# Nanobody variants against an anti-sigma-B factor antagonist

The target was the anti-sigma-B factor antagonist of *Actinomadura rubteroloni*, possibly a single domain of it. Its binding site spanned strands, helices and adjoining loops.

Target sequence: MMLTMAAPATDPDPRLDTTMRVAPGDGETMHLAVHGELDLATWAAFRDLLVSVADLWPRVVIDASGLTFCDARGLAALVAGAVRAERRGGRITLAHLRPNVAKVLRLAGLDRRFGLLAQGLRP

Starting nanobody: EVQLVESGGGLVQAGGSLRLSCAASGSIFSIQLVGWYRQAPGKQRVVVASIEDDGSKTYSNSVKGRFTISRDNAKNTVYLQMNSLKPEDTAVYYCWLITSSFKIYWGQGTQVTVSS

Both chains were numbered sequentially, without an antibody numbering scheme. However plausible they may seem, all structures and binding effects described here were computed rather than measured. Each variant carried nanobody mutations and was compared with the parent sequence, the best design up to that point, which was replaced only upon improvement.

## 1. Positions 32 and 54

Together, p.Gln32Tyr (CDR1) and p.Asp54Gln (CDR2) were predicted to be severely damaging. Gln32 had hydrogen-bonded to target Thr18 and Met20, whereas tyrosine engaged only Met20. Position 54 lost its marginal contact with target Arg21, and nanobody Glu52 lost its hold on target Arg21 and Val22. Weaker anchoring along this strand probably contributed.

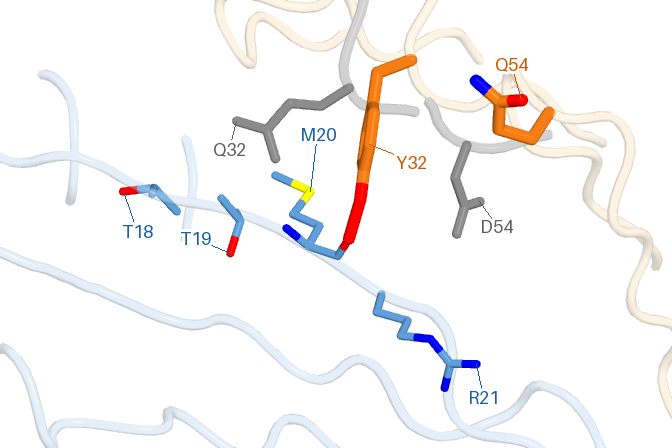
Mutations p.Gln32Tyr and p.Asp54Gln near Thr18 to Arg21, with old side chains gray, new ones orange and target residues blue. Only one of the repeated predictions is pictured each time, with dashes for its possible hydrogen bonds; some don't hold up in repeat predictions, and the text doesn't count them.

## 2. Positions 33 and 58

The pair p.Leu33Ser (CDR1) and p.Thr58Arg (CDR2) was predicted to destabilize the complex. Small, polar serine gave up leucine's packing against target Trp57, while arginine lay against target Gly27 instead of Val22. The nanobody shifted, gaining a framework salt bridge to target Asp55 but losing the one between its Glu52 and target Arg21.

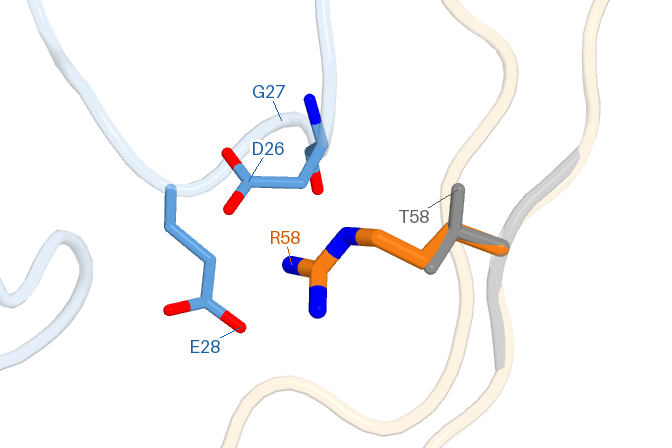
Mutation p.Thr58Arg near target Asp26, Gly27 and Glu28, with the old binder superposed on the new pose.

## 3. Positions 52, 54 and 96

Combining p.Glu52Arg and p.Asp54Leu (CDR2) with p.Trp96Leu (CDR3) was predicted to be highly damaging. No reliable binding pose emerged, so new contacts could not be assessed. The mutations removed acidic groups near target Arg21 and an aromatic ring that had rested on target Leu56 and Trp57, and either loss could have mattered.

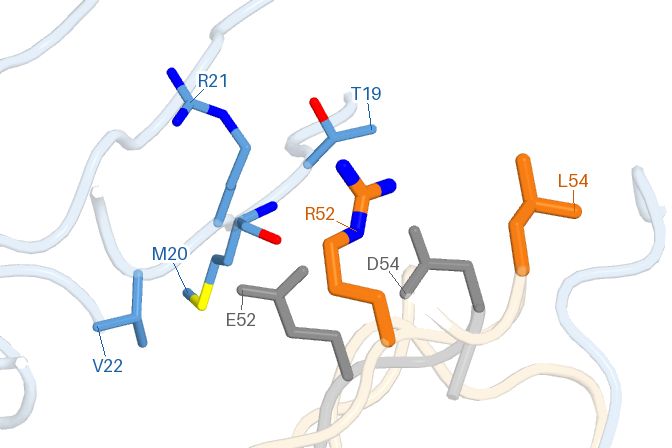
Mutations p.Glu52Arg and p.Asp54Leu beside target Thr19 to Val22.

## 4. Positions 52, 59 and 102

The variant carrying p.Glu52Gly and p.Tyr59Lys (CDR2) with p.Phe102Asn (CDR3) was predicted to be damaging. Glycine, having no side chain, abandoned the salt bridge to target Arg21, while position 59 remained peripheral. Asn102 hydrogen-bonded to target Thr18 but lost phenylalanine's packing on target Leu16, Asp17 and Ala45. A small amide was probably a poor match for this largely nonpolar patch.

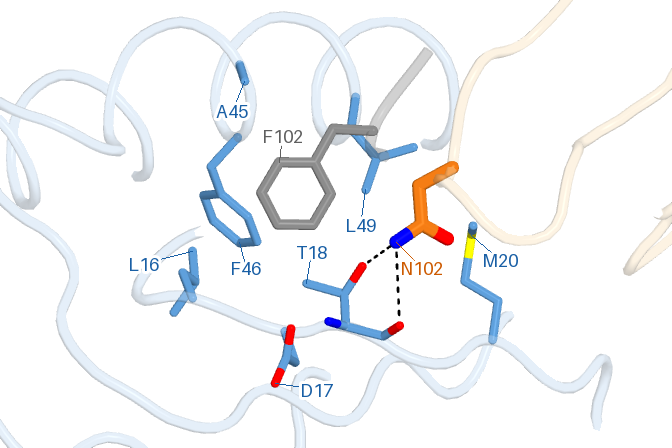
Mutation p.Phe102Asn among target Leu16, Thr18, Met20, Ala45 and Leu49.

## 5. Position 58

On its own, p.Thr58Asn (CDR2) was predicted to stabilize the complex, and the variant became the parent sequence. Asparagine rested on target Val22 as threonine had. Nanobody Gln32 gained packing on target Met20 but lost a hydrogen bond to the target Thr18 backbone. These contacts did not clearly explain the gain.

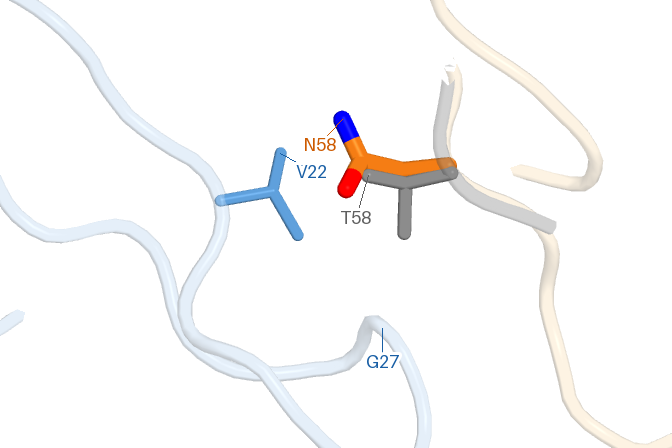
Mutation p.Thr58Asn beside target Val22 and Gly27.

## 6. Positions 50, 98 and 102

Introducing p.Ser50Ile (CDR2) with p.Ile98Ala and p.Phe102Leu (CDR3) was predicted to destabilize the complex greatly. Ile50 added packing on target Val22 and Trp57, but both smaller CDR3 side chains lost target Leu49. The pose moved, and nanobody Gln32 lost contacts with target Thr18 and Met20. Crowding at position 50 or underfilling around target Leu49 may have been responsible.

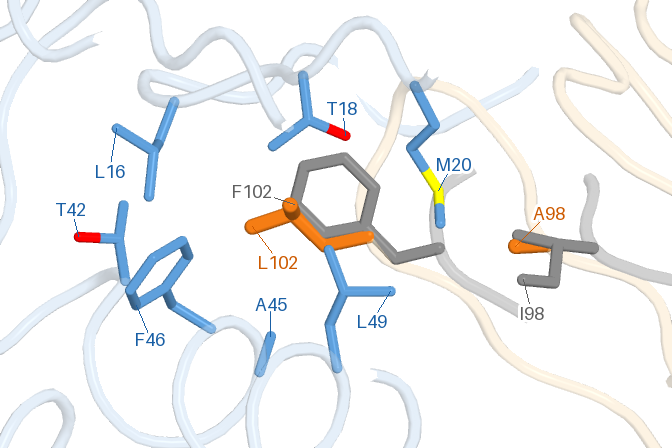
Mutations p.Phe102Leu and p.Ile98Ala near target Leu16, Met20, Phe46 and Leu49.

## 7. Positions 102 and 104

In CDR3, p.Phe102Leu with p.Ile104Gln was predicted to be damaging. Leucine retained only target Thr18 and Leu49 from phenylalanine's broad footprint. Gln104 replaced packing on target Ser52 with hydrogen bonds to that residue and the target Asp48 backbone. These bonds apparently did not offset the lost packing, which included that of nanobody Leu33 on target Trp57.

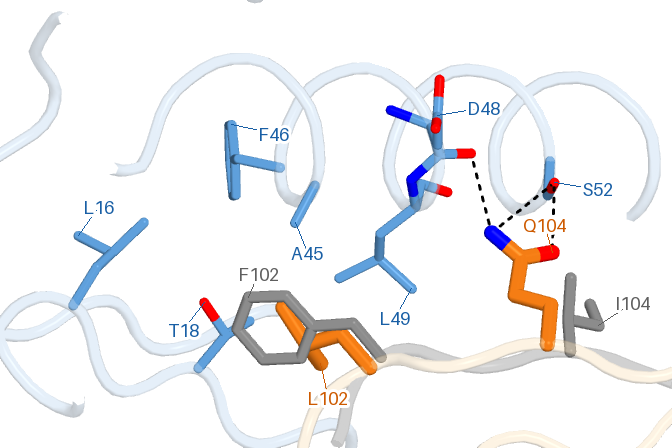
Mutations p.Phe102Leu and p.Ile104Gln near target Thr18, Asp48, Leu49 and Ser52.

## 8. Position 32

The single mutation p.Gln32Lys (CDR1) was predicted to destabilize the complex. Lysine still lay against target Met20, but lost the hydrogen bond to target Thr18 and brought positive charge close to target Arg21. The pose shifted, and nanobody Phe102 left target Leu16, Asp17 and Ala45. A neutral amide, able both to donate and to accept hydrogen bonds, appeared better suited here.

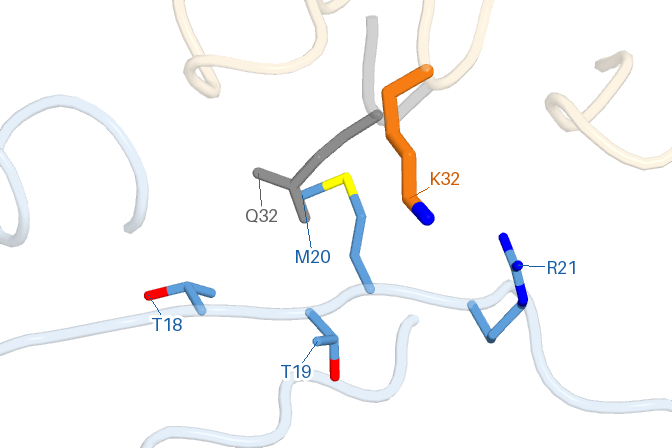
Mutation p.Gln32Lys alongside target Thr18 to Arg21.

## 9. Positions 33 and 102

Pairing p.Leu33Tyr (CDR1) with p.Phe102Lys (CDR3) was predicted to be strongly damaging. In an altered pose, Tyr33 hydrogen-bonded to target Arg21 and the Met20 backbone but left Trp57. Lys102 kept only target Thr18, vacating Leu16, Ala45, Phe46 and Leu49, probably because a charged group is costly to bury among nonpolar residues.

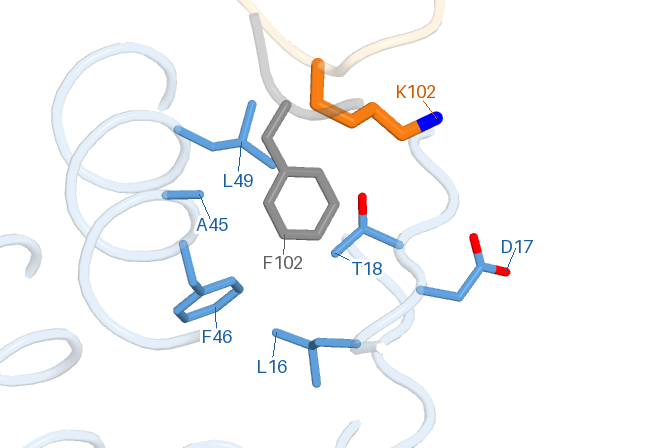
Mutation p.Phe102Lys near target Leu16, Thr18, Ala45, Phe46 and Leu49.

## 10. Position 52

Taken alone, p.Glu52Arg (CDR2) was predicted to be damaging. Glutamate had formed a salt bridge with target Arg21 and a hydrogen bond to the target Val22 backbone. Arginine bonded to the target Met20 backbone instead and placed like charges together, while nanobody Asp53 also lost its salt bridge to Arg21. Repulsion was the likely cause.

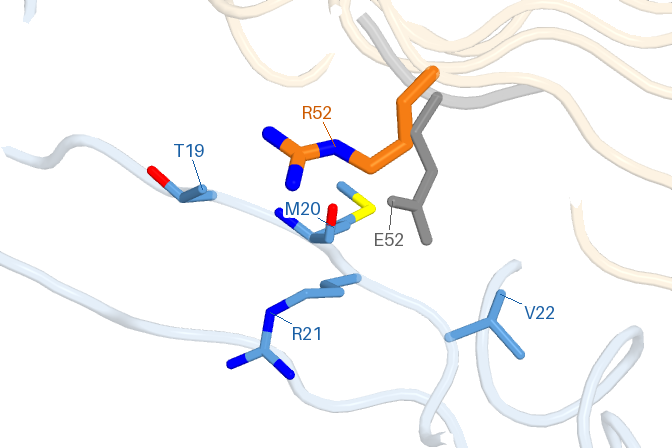
Mutation p.Glu52Arg beside target Met20, Arg21 and Val22.

## 11. Positions 29 and 102

Jointly, p.Phe29Gly (CDR1) and p.Phe102Met (CDR3) were predicted to be advantageous, and both entered the parent sequence. Position 29 made no lasting target contact before or after. Flexible, nonpolar methionine preserved packing on target Leu16, Thr18, Ala45, Phe46 and Leu49, losing only Asp17, as the pose shifted. The gain could have reflected its fit or a more pliable CDR1.

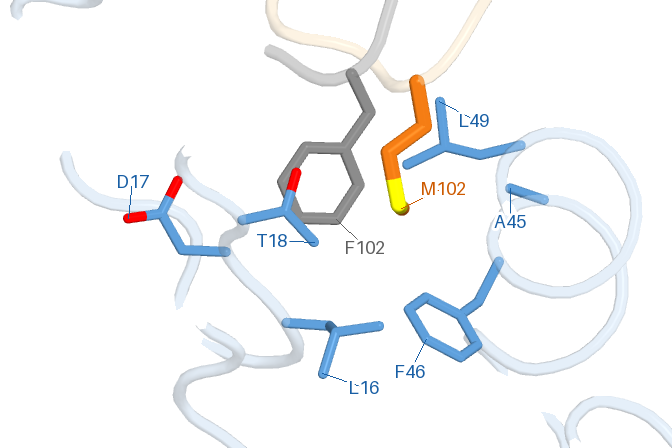
Mutation p.Phe102Met among target Leu16, Thr18, Ala45, Phe46 and Leu49.

## 12. Position 31

The mutation p.Ile31Val (CDR1) was predicted to be tolerated, and the parent sequence was retained. Isoleucine had only grazed target Thr4, and valine similarly brushed target Met1 and Leu3. Removing a methyl group at this margin apparently mattered little.

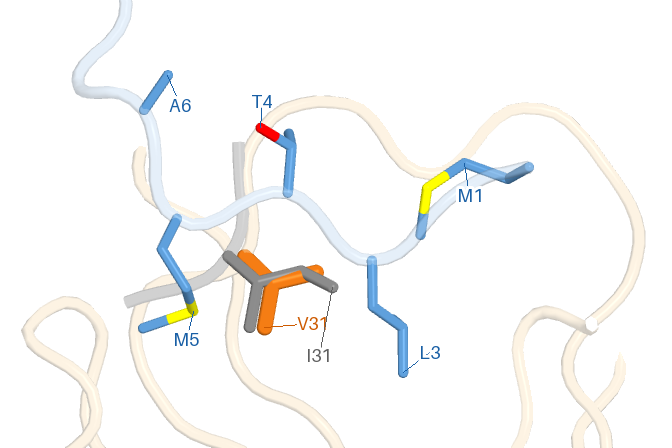
Mutation p.Ile31Val near target Met1, Leu3 and Thr4.

## 13. Positions 58 and 104

The combination of p.Asn58Val (CDR2) and p.Ile104Leu (CDR3) was predicted to destabilize the complex. The new side chains kept their respective partners, target Val22 and Ser52, so local contacts offered little explanation. Elsewhere, nanobody Gln32 and Leu33 lost packing on target Met20 and Trp57, respectively, and nanobody Asp53 lost its salt bridge to target Arg21.

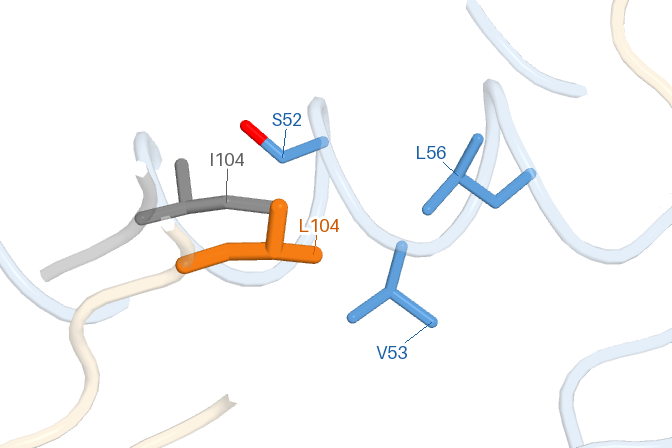
Mutation p.Ile104Leu beside target Ser52, Val53 and Leu56.

## 14. Positions 33, 99 and 104

Adding p.Leu33Ile (CDR1) together with p.Thr99Leu and p.Ile104Thr (CDR3) was predicted to stabilize the complex, yielding a new parent sequence. Ile33 kept target Trp57 and also packed on target Met20, while position 99 remained without stable contacts. Thr104 preserved packing on target Ser52 and added a hydrogen bond to it. Gaining interactions while keeping existing packing plausibly helped, although no mutation could be credited separately.

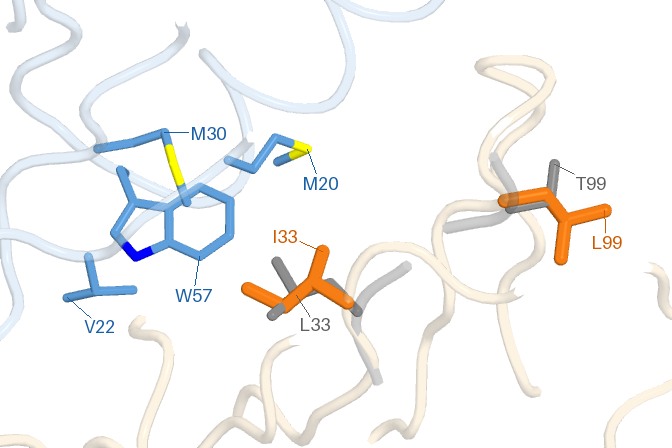
Mutations p.Leu33Ile and p.Thr99Leu with target Met20, Val22, Met30 and Trp57.

## 15. Position 102

By itself, p.Met102Leu (CDR3) was predicted to be tolerated, and methionine stayed in the parent sequence. Leucine maintained packing on target Thr18, Ala45 and Leu49 but not Leu16 or Phe46. Partial nonpolar coverage thus seemed sufficient here, suggesting that the accompanying mutations had contributed to the outcomes of variants 6 and 7.

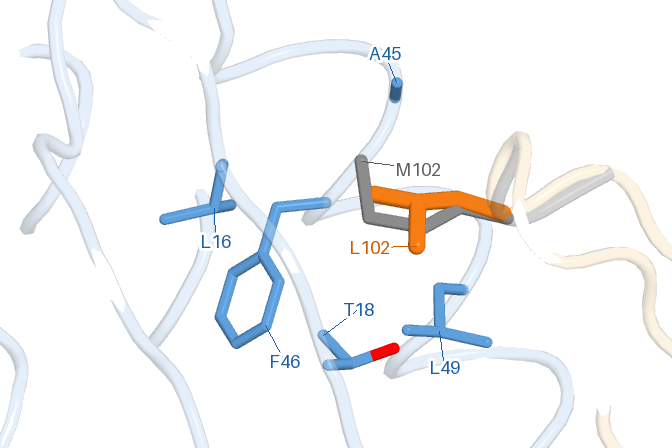
Mutation p.Met102Leu among target Leu16, Thr18, Ala45, Phe46 and Leu49.

## 16. Positions 28, 52 and 54

The set comprising p.Ile28Lys (CDR1), p.Glu52Gln and p.Asp54Ile (CDR2) was predicted to be damaging. Lys28 newly reached target Met1, and Gln52 kept the hydrogen bond to the target Val22 backbone. Gln52 and Ile54 both packed on target Arg21, but neither could form the salt bridges of the acids they replaced. Charge pairing therefore seemed more valuable than contact alone.

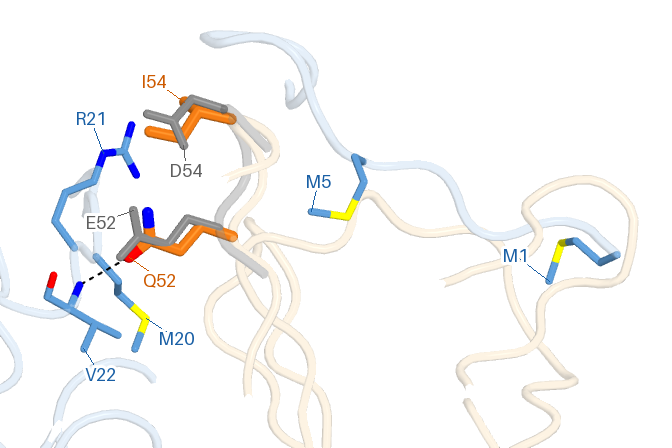
Mutations p.Glu52Gln and p.Asp54Ile near target Met20, Arg21 and Val22.

## Final design and preferences of the site

Variant 14 was the best design overall, carrying p.Phe29Gly, p.Leu33Ile, p.Thr58Asn, p.Thr99Leu, p.Phe102Met and p.Ile104Thr. It was predicted to be far more favorable than the starting nanobody, with a confidently modelled interface.

Final nanobody: EVQLVESGGGLVQAGGSLRLSCAASGSIGSIQIVGWYRQAPGKQRVVVASIEDDGSKNYSNSVKGRFTISRDNAKNTVYLQMNSLKPEDTAVYYCWLILSSMKTYWGQGTQVTVSS

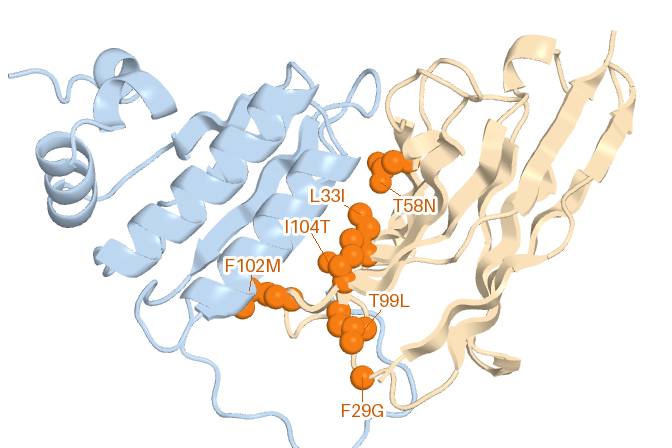
The final complex, with the target pale blue, the binder pale orange and side chains differing from the start shown as orange spheres.

Along the target strand, the predictions favored glutamine at nanobody position 32 to hydrogen-bond with target Thr18 to Met20, and acidic residues at positions 52 to 54 around target Arg21. Asparagine was preferred at position 58, against target Val22, for reasons that remained unclear.

On the nonpolar surfaces, they favored an aliphatic residue at position 33 against target Met20 and Trp57, and methionine or leucine at position 102 against target Thr18, Ala45 and Leu49. Threonine at position 104 appeared to suit target Ser52, although it was never tested alone. Nanobody Ile98 covered target Met20 and Leu49, while Tyr37, Val47, Trp96 and Trp106 packed around target Leu56, but their individual contributions were not isolated.

The predictions disfavored positive charge near target Arg21, removal of the acids facing it, polar or charged residues at position 102, and mutations that gave up packing on target Trp57.